Student: The target is a HEAT repeat domain-containing protein from Xanthomonadaceae.

Target sequence: MSEMEITREDVAGRARAGKLAPQDPARALAAARAIKHPWYRCQALSMVAEHLSGQERERALLSALAAAREQDQVNRIVTVSAWPVRGLADAGSDSVGRQVEELVALAQTEPHHLRRSHALQALAFAVAEHPQLLGRVVPALAAGLLGGHGPRMDRCIRDTFGLILRTRPELAWELAMHHKANRRQSLLLAQIPQ

Starting nanobody: EVQLVESGGGLVQPGGSLTLSCAASGFTVSRDIMAWYRQAPGKKRELVAGITSKGSTLYMDSVKGRFTISRDNAKNSVYLQMNSLRAEDTAVYYCAAFIAEDNIAEYYWGQGTLVTVSS

This is the structural model for those sequences.
């Protein structure tokens, strides 16, 4: 199940579902469900859901979350789940709080700081417009960022600094201090409101 | 409700010293991040120094070794000791507070105090 090879049919299926969705959501949904690779199926279902409403939208987004969980790598499950989570959050779904908490808990089982941080970053951006949800992601994200170092971690810190700062400024300042007296620290400090 | 009032600015010669004070009300300085910013004529406001709730401090490179931020919890006040002042330190200095409540950060600013370093 894990490491399923991506085929040209998976990529084409996602593209086709996206093209069909505005004009024929039922056919788009069928096309999305037929995608074999769970990553691409999750994304396609989330794209089609943008053109659905009510229970049908909710069911498509929950199906996208289920598709994500068919993968065996935790960081990939959480990362692609950002797509249906954004859809649920934007729709004001009653279930989104529970889904976010479950995904954060799942991400916490990923031992590699960079993989965990990238997954939580995707989730944080998905709920960036929803402060209550963002606040549930940020502590775990900041912990992952503080636990690692290197250029890819530094980029992750830079890209997420603003979200962390407006939610938990103490954690943002700790991240800035993590870059002892260097140009990376100056770039973070420049993002603090002036 | 939250108020920050700076004082201690003035005219000073190069190489001189000055202490800025920031009296806070409406919140407790020991629980939040406090900072000093400055804005020179024609320039953007920039962070000068900060102090966290745990007492950790951070300084911009150009002021390290010359400026010291400190906190007096009993007076609910924050200070900026400025030594070895240079003409380029001339600016309006602002006290700032970063207060988080319910996962939303709010930023508060004082009205500023002018520091002029001139021979």
């Amino acid at each position: 199940m894990s490491e399923m090879e991506i085929t040209r049919e998976d990529v084409a299926g996602r593209a086709r579902a996206g093209k069909l969705a505005p004009q024929d959501p039922a056919r788009a949904l069928a096309a999305a469900r037929a995608i074999k690779h769970p990553w691409y199926r999750c994304q396609a279902l989330s794209m089609v859901a943008e053109h659905l409403s009510g229970q049908e939208r909710e069911r498509a987004l929950l199906s996208a979350l289920a598709a994500a969980r068919e993968q065996d790598q935790v960081n990939r499950i959480v990362t692609v789940s950002a797509w249906p989570v954004r859809g649920l959050a934007d729709a004001g779904s009653d279930s989104v709080g529970r889904q976010v908490e479950e995904l954060v808990a799942l991400a916490q089982t990923e031992p590699h700081h960079l993989r965990r941080s990238h997954a939580l970053q995707a989730l944080a951006f998905a709920v960036a417009e929803h402060p209550q949800l963002l606040g549930r992601v940020v502590p775990a994200l900041a912990a992952g960022l503080l636990g690692g170092h290197g250029p890819r971690m530094d980029r992750c810190i830079r890209d997420t600094f603003g979200l962390i700062l407006r939610t938990r400024p103490e954690l943002a300042w700790e991240l800035a201090m993590h870059h002892k007296a260097n140009r990376r620290q100056s770039l973070l400090l420049a993002q603090i409101p002036q | 409700e939250v108020q920050l009032v700076e004082s201690g600015g003035g005219l000073v010669q190069p190489g001189g010293s000055l202490t800025l004070s920031c009296a806070a009300s409406g919140f407790t300085v020991s629980r939040d991040i406090m900072a000093w910013y400055r804005q020179a004529p024609g320039k953007k406001r920039e962070l000068v120094a900060g102090i966290t709730s745990k007492g950790s401090t951070l300084y911009m490179d150009s002021v390290k070794g010359r400026f010291t931020i400190s906190r007096d919890n009993a007076k609910n006040s924050v200070y900026l000791q400025m030594n070895s002042l240079r003409a380029e330190d001339t600016a309006v200095y602002y006290c700032a507070a970063f207060i988080a409540e319910d996962n939303i950060a709010e930023y508060y600013w004082g009205q500023g105090t002018l520091v002029t370093v001139s021979s």

Tutor: Every structure and binding outcome here is predicted from models of the complex, not measured.

Student: Numbering sequentially along each chain, the binder's Thr52 sits in CDR2, against target Met177. Would T52R make a stronger or a weaker candidate?

Tutor: Much weaker, the prediction suggests. The model finds no convincing way to dock it. A long, charged arginine probably fits poorly beside the nonpolar methionine. The starting design remains the parent, the one each substitution is made on and compared with.

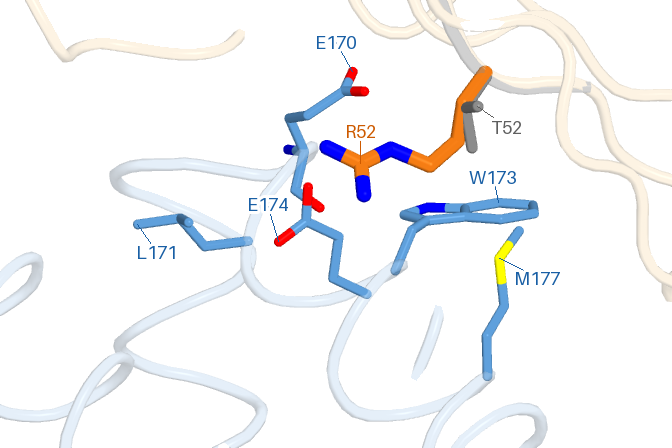
T52R laid onto the parent's pose, with the old side chain gray, the new one orange, and target Glu170, Trp173, Glu174 and Met177 among the residues in blue. These views use one predicted model apiece and draw its polar contacts as dashes; only those that persist from model to model count as bonds in the text.

Student: Ile104 in CDR3 rests on target Pro131. Is there any binding benefit from I104V?

Tutor: No predicted benefit, and no harm. Valine still reaches that proline, so isoleucine's extra carbon seems to add little. The parent keeps Ile104.

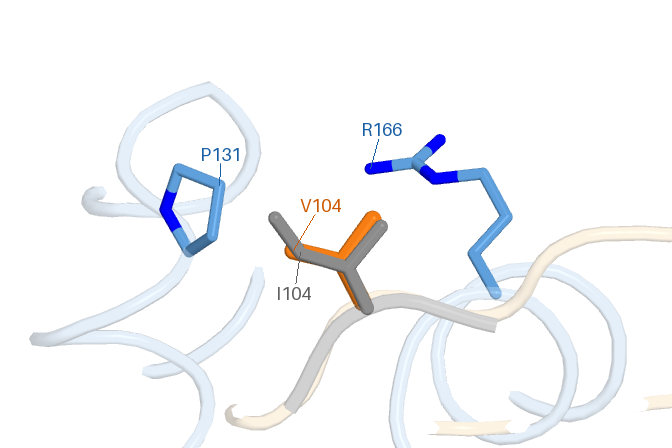
I104V beside target Pro131 and Arg166.

Student: Gly50 in CDR2 just grazes target Trp173. Does G50K show enhanced predicted affinity over the parent?

Tutor: No, predicted affinity is greatly diminished, and no reliable complex emerges. Glycine has no side chain, and a lysine may crowd the space that the target's tryptophan needs. Gly50 stays.

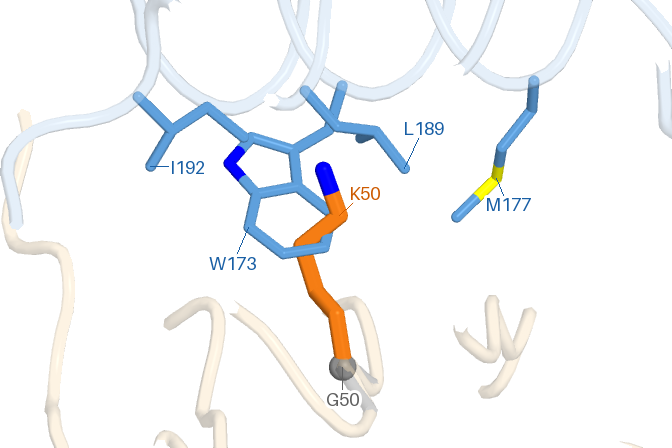
G50K laid onto the parent's pose, with target Trp173, Met177, Leu189 and Ile192.

Student: Back at binder Thr52, which touches target Met177, is T52I something I'd regret ordering?

Tutor: No, it improves predicted binding and becomes the parent. Isoleucine keeps the methionine contact and also meets target Glu170 and Trp173, while the backbone of binder Ser53 gains a hydrogen bond to that glutamate. Isoleucine is branched like threonine but has a wholly nonpolar side chain, which probably suits this patch where arginine's length and charge do not.

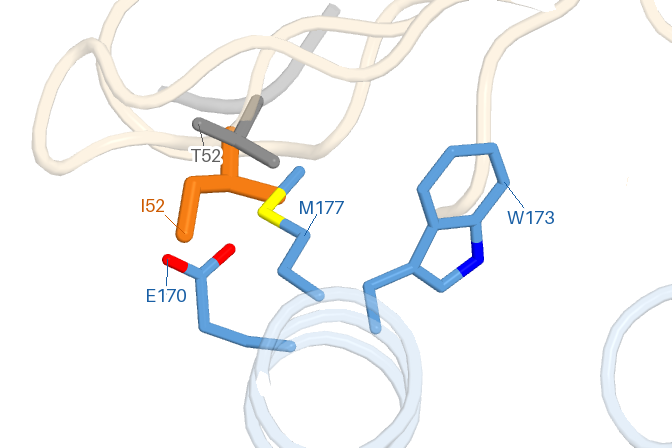
T52I with target Glu170, Trp173 and Met177.

Student: Binder Gly50 now lightly brushes both Trp173 and Met177 of the target. Would you expect G50L to loosen the hold?

Tutor: Yes, the modelled hold loosens sharply, leaving no dependable binding arrangement. Since nonpolar leucine fails as charged lysine does, the likely problem is lack of room. The parent keeps its glycine.

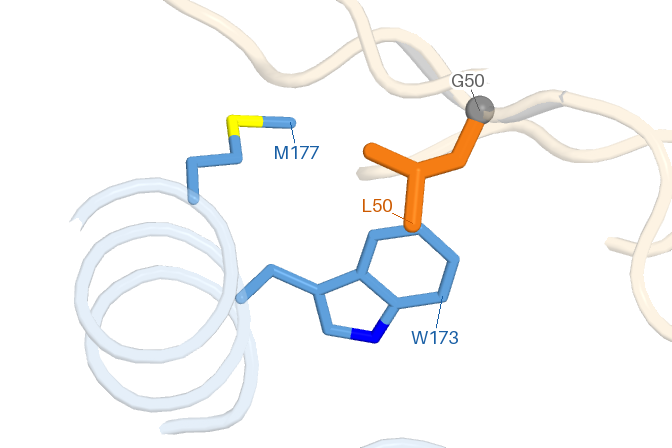
G50L laid onto the parent's pose, near target Trp173 and Met177.

Student: Ser56 in CDR2 makes only glancing contact with target Met177. Following S56E, how does the binder compare with the parent?

Tutor: It is predicted to bind comparably. The new glutamate lies near target Glu174, another negative charge, with no evident penalty. Perhaps water screens the repulsion. The substitution is not carried forward.

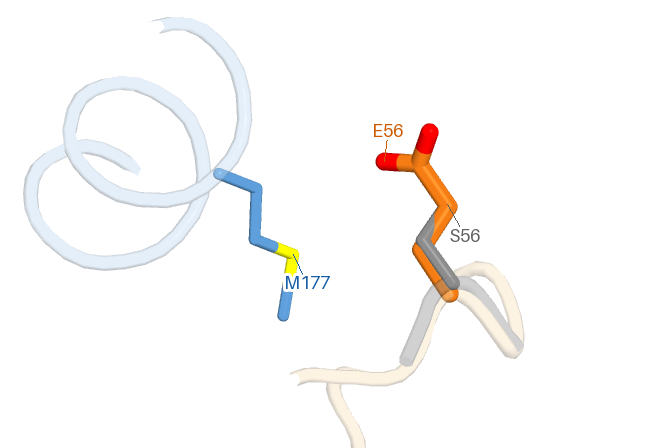
S56E near target Met177.

Student: Asp32 in CDR1 has no consistent contact with the target. Would D32N be a stronger or a weaker candidate?

Tutor: Stronger, by the prediction, so it joins T52I in the parent. Asparagine only skims target Glu170, too little contact to explain the gain. Removing a negative charge near that glutamate may ease repulsion while preserving the side chain's size.

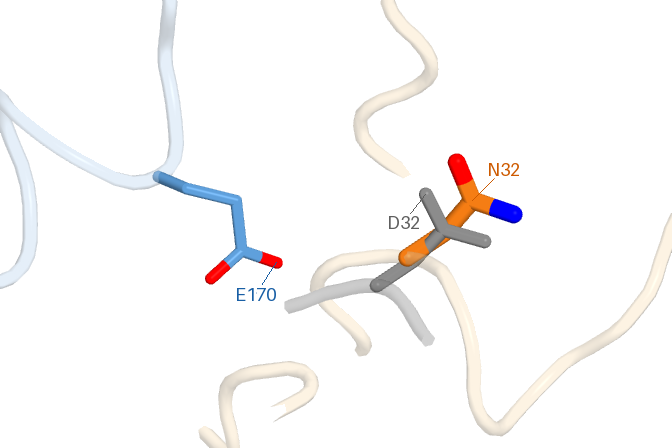
D32N near target Glu170.

Student: Asn103 in CDR3 hydrogen-bonds to the backbone of target Pro131 and lies against that residue, Gly135 and Thr167. Any binding benefit from N103V?

Tutor: None. It's a large predicted liability, so Asn103 stays. Valine touches target Pro131 and Gln132, but the hydrogen bond and the other contacts disappear, and binder Ala105 stops packing against target Arg166. The asparagine's amide probably positions this stretch of the loop in a way that a hydrocarbon side chain cannot.

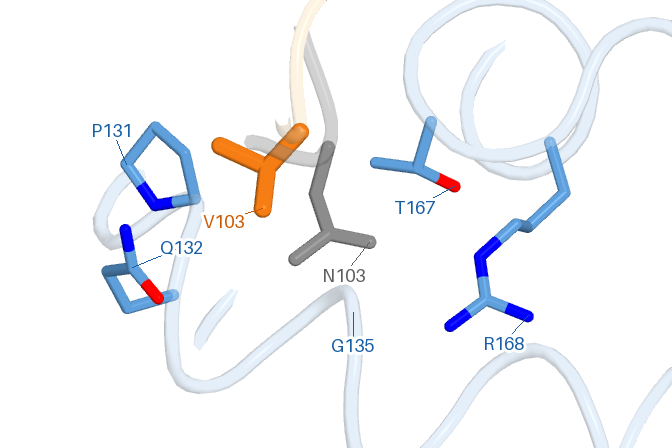
N103V with target Pro131, Gln132, Gly135, Thr167 and Arg168.

Student: Ile33 in CDR1 sits against target Pro169, Glu170 and Trp173. Does I33V show enhanced computed affinity over the parent?

Tutor: Yes, computed affinity is enhanced, and the parent becomes D32N+I33V+T52I. Valine keeps target Glu170 and Trp173 but gives up Pro169, which binder Phe98 now packs against. Trimming one carbon may let that neighboring ring settle more snugly.

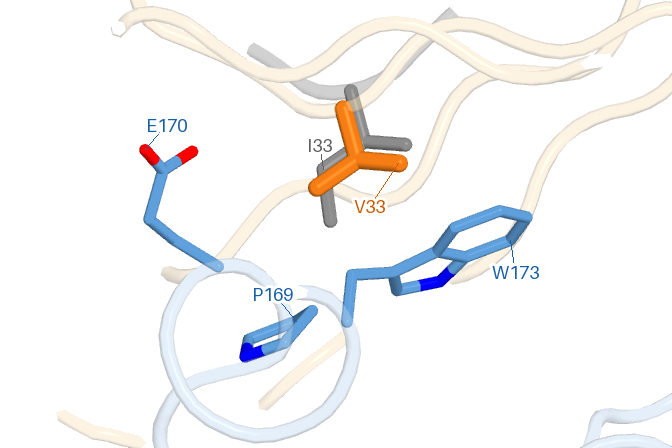
I33V with target Pro169, Glu170 and Trp173.

Student: That Phe98, in CDR3, contacts target Pro169, Trp173 and Ile192. Would I regret ordering F98H?

Tutor: Probably; predicted binding gets far worse, and the binder's placement becomes uncertain. Histidine is also aromatic, but it is smaller and more polar, likely a poor match for these hydrophobic partners. Phe98 is retained.

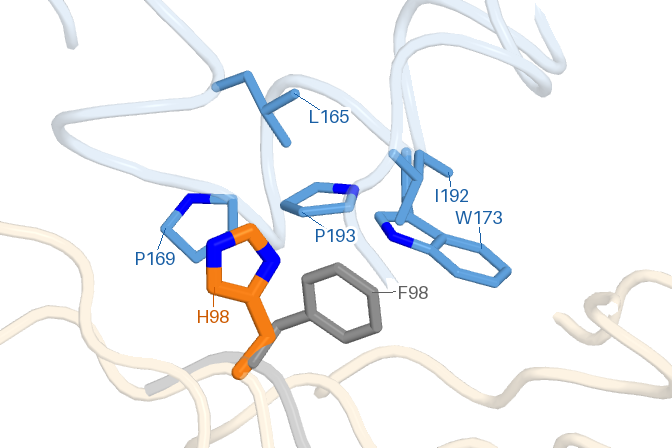
F98H with target Leu165, Pro169, Trp173, Ile192 and Pro193.

Student: Leu58 in CDR2 leans on target Met177 and Leu189. Would you expect L58S to loosen the binder's hold?

Tutor: Yes, the predicted hold is much looser, with no trustworthy docking. A short, polar serine presumably cannot cover those greasy side chains and shield them from water. The parent keeps Leu58.

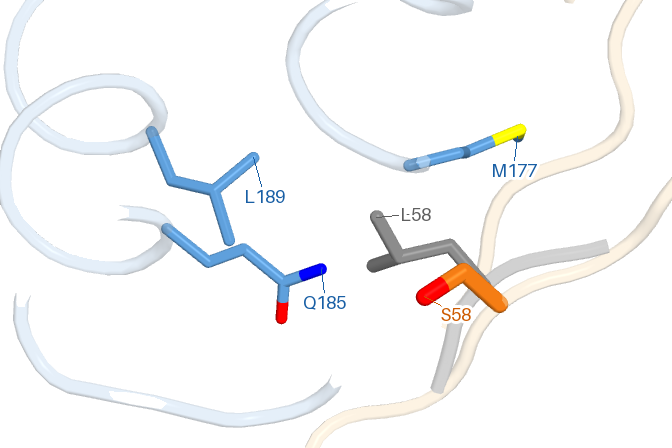
L58S laid onto the parent's pose, with target Met177, Gln185 and Leu189.

Student: Ala105 in CDR3 nestles against target Arg166 and Pro169, and its backbone hydrogen-bonds to the arginine's backbone. Following A105S, how does the candidate compare with the parent?

Tutor: It is expected to bind far worse, and the model cannot place it reliably. Serine could in principle make the same backbone bond, so the trouble may be its hydroxyl, forced into a tight spot without a partner. Ala105 stays.

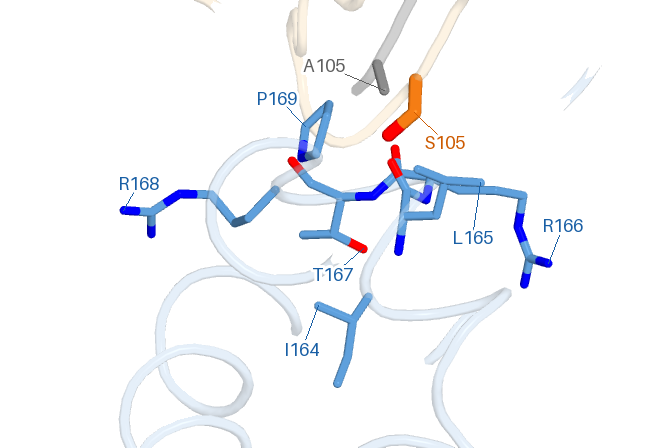
A105S laid onto the parent's pose, beside the target stretch from Ile164 to Pro169.

Student: Binder Val33 touches target Glu170 and Trp173. Would V33K be a stronger or a weaker candidate?

Tutor: Far weaker, it seems from the model, which yields no credible complex. Lysine might look like a partner for the glutamate, but this site appears to want a compact nonpolar group beside the tryptophan. Valine ranks above isoleucine and well above lysine, and remains in the parent.

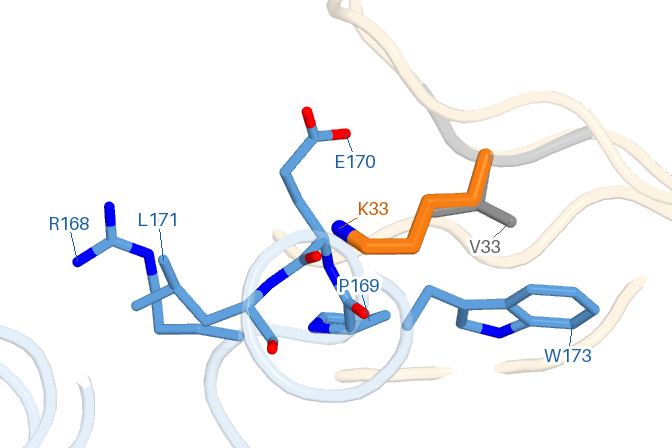
V33K laid onto the parent's pose, with target Arg168, Pro169, Glu170, Leu171 and Trp173.

Student: Ser53 in CDR2 hydrogen-bonds to target Glu170 through both its backbone and its side chain. Any binding benefit from S53D?

Tutor: None. It's a predicted liability, and Ser53 stays. Aspartate still touches the glutamate, but both hydrogen bonds go, and binder Trp109 loses its contact with target Pro193. Replacing a hydrogen-bond donor with a negative charge probably spoils the pairing with an acidic partner.

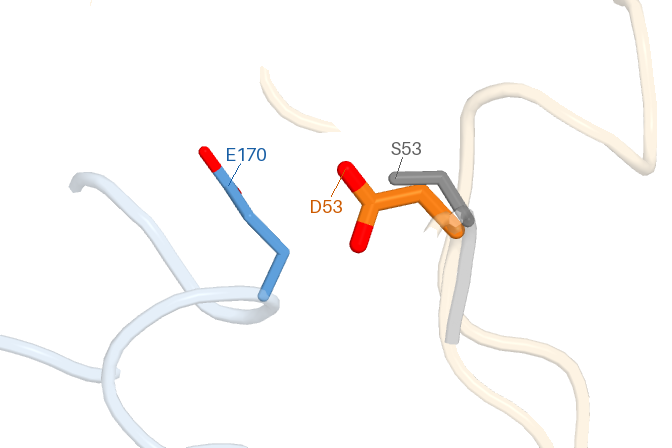
S53D beside target Glu170.

Student: Thr57 in CDR2 hardly reaches target Met177. Does T57W show enhanced predicted affinity over the parent?

Tutor: No, predicted affinity is greatly diminished, so Thr57 stays. The tryptophan makes no lasting contact with the target, and the contacts don't explain so large a drop. Its bulk might disturb the loop's shape.

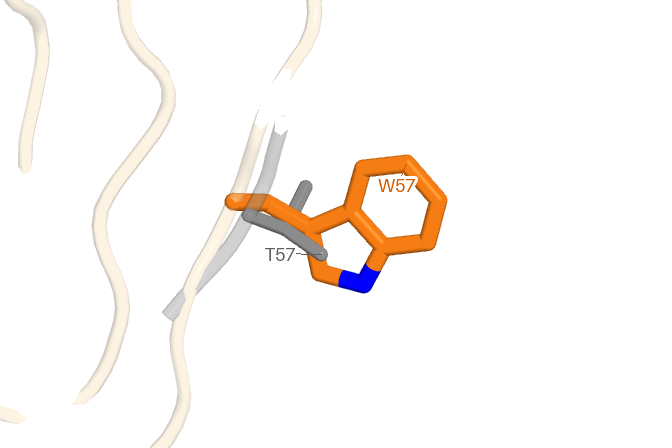
T57W, with the parent laid onto the candidate's pose and no target residue close enough to draw.

Student: Which design ranks highest overall?

Tutor: D32N+I33V+T52I. It is predicted to bind far better than the starting nanobody, with moderate confidence in the modelled interface.

Its sequence: EVQLVESGGGLVQPGGSLTLSCAASGFTVSRNVMAWYRQAPGKKRELVAGIISKGSTLYMDSVKGRFTISRDNAKNSVYLQMNSLRAEDTAVYYCAAFIAEDNIAEYYWGQGTLVTVSS

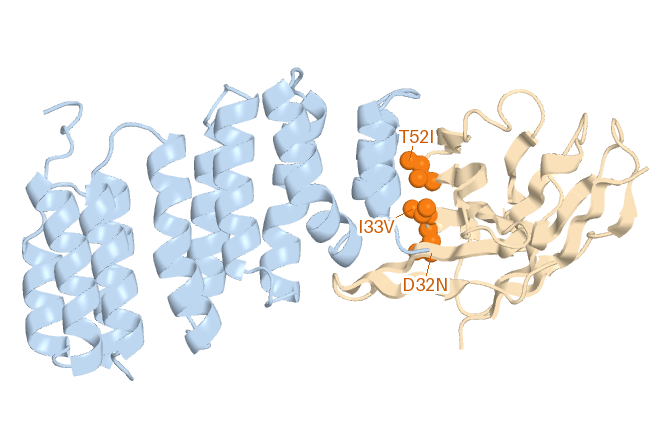
The whole final complex, with the target pale blue, the binder pale orange and the side chains of D32N+I33V+T52I as orange spheres.

Student: So what does this target want from a binder?

Tutor: The predictions favor closely fitted nonpolar side chains over target Pro169, Trp173, Met177, Leu189 and Ile192. On the binder, that means compact Val33, branched Ile52, aromatic Phe98 and hydrophobic Leu58, with Gly50 apparently leaving room. Framework Leu47, Met60 and Trp109 add contacts, though no candidate tests them.

Around that core, the predictions favor specific polar partners. Binder Ser53 donates hydrogen bonds to target Glu170, neutral Asn32 is preferred to aspartate nearby, and the untested binder Lys54 forms a salt bridge with target Glu174. In CDR3, they favor an amide at position 103 and a small alanine at 105, where the backbone pairs with target Arg166.

They disfavor bulk at binder positions 50 and 57, long charged side chains at 33 and 52, more polar replacements at 58, 98 and 105, and negative charge close to target Glu170. Binder positions 56 and 104 look more forgiving, each tolerating the one substitution tried there.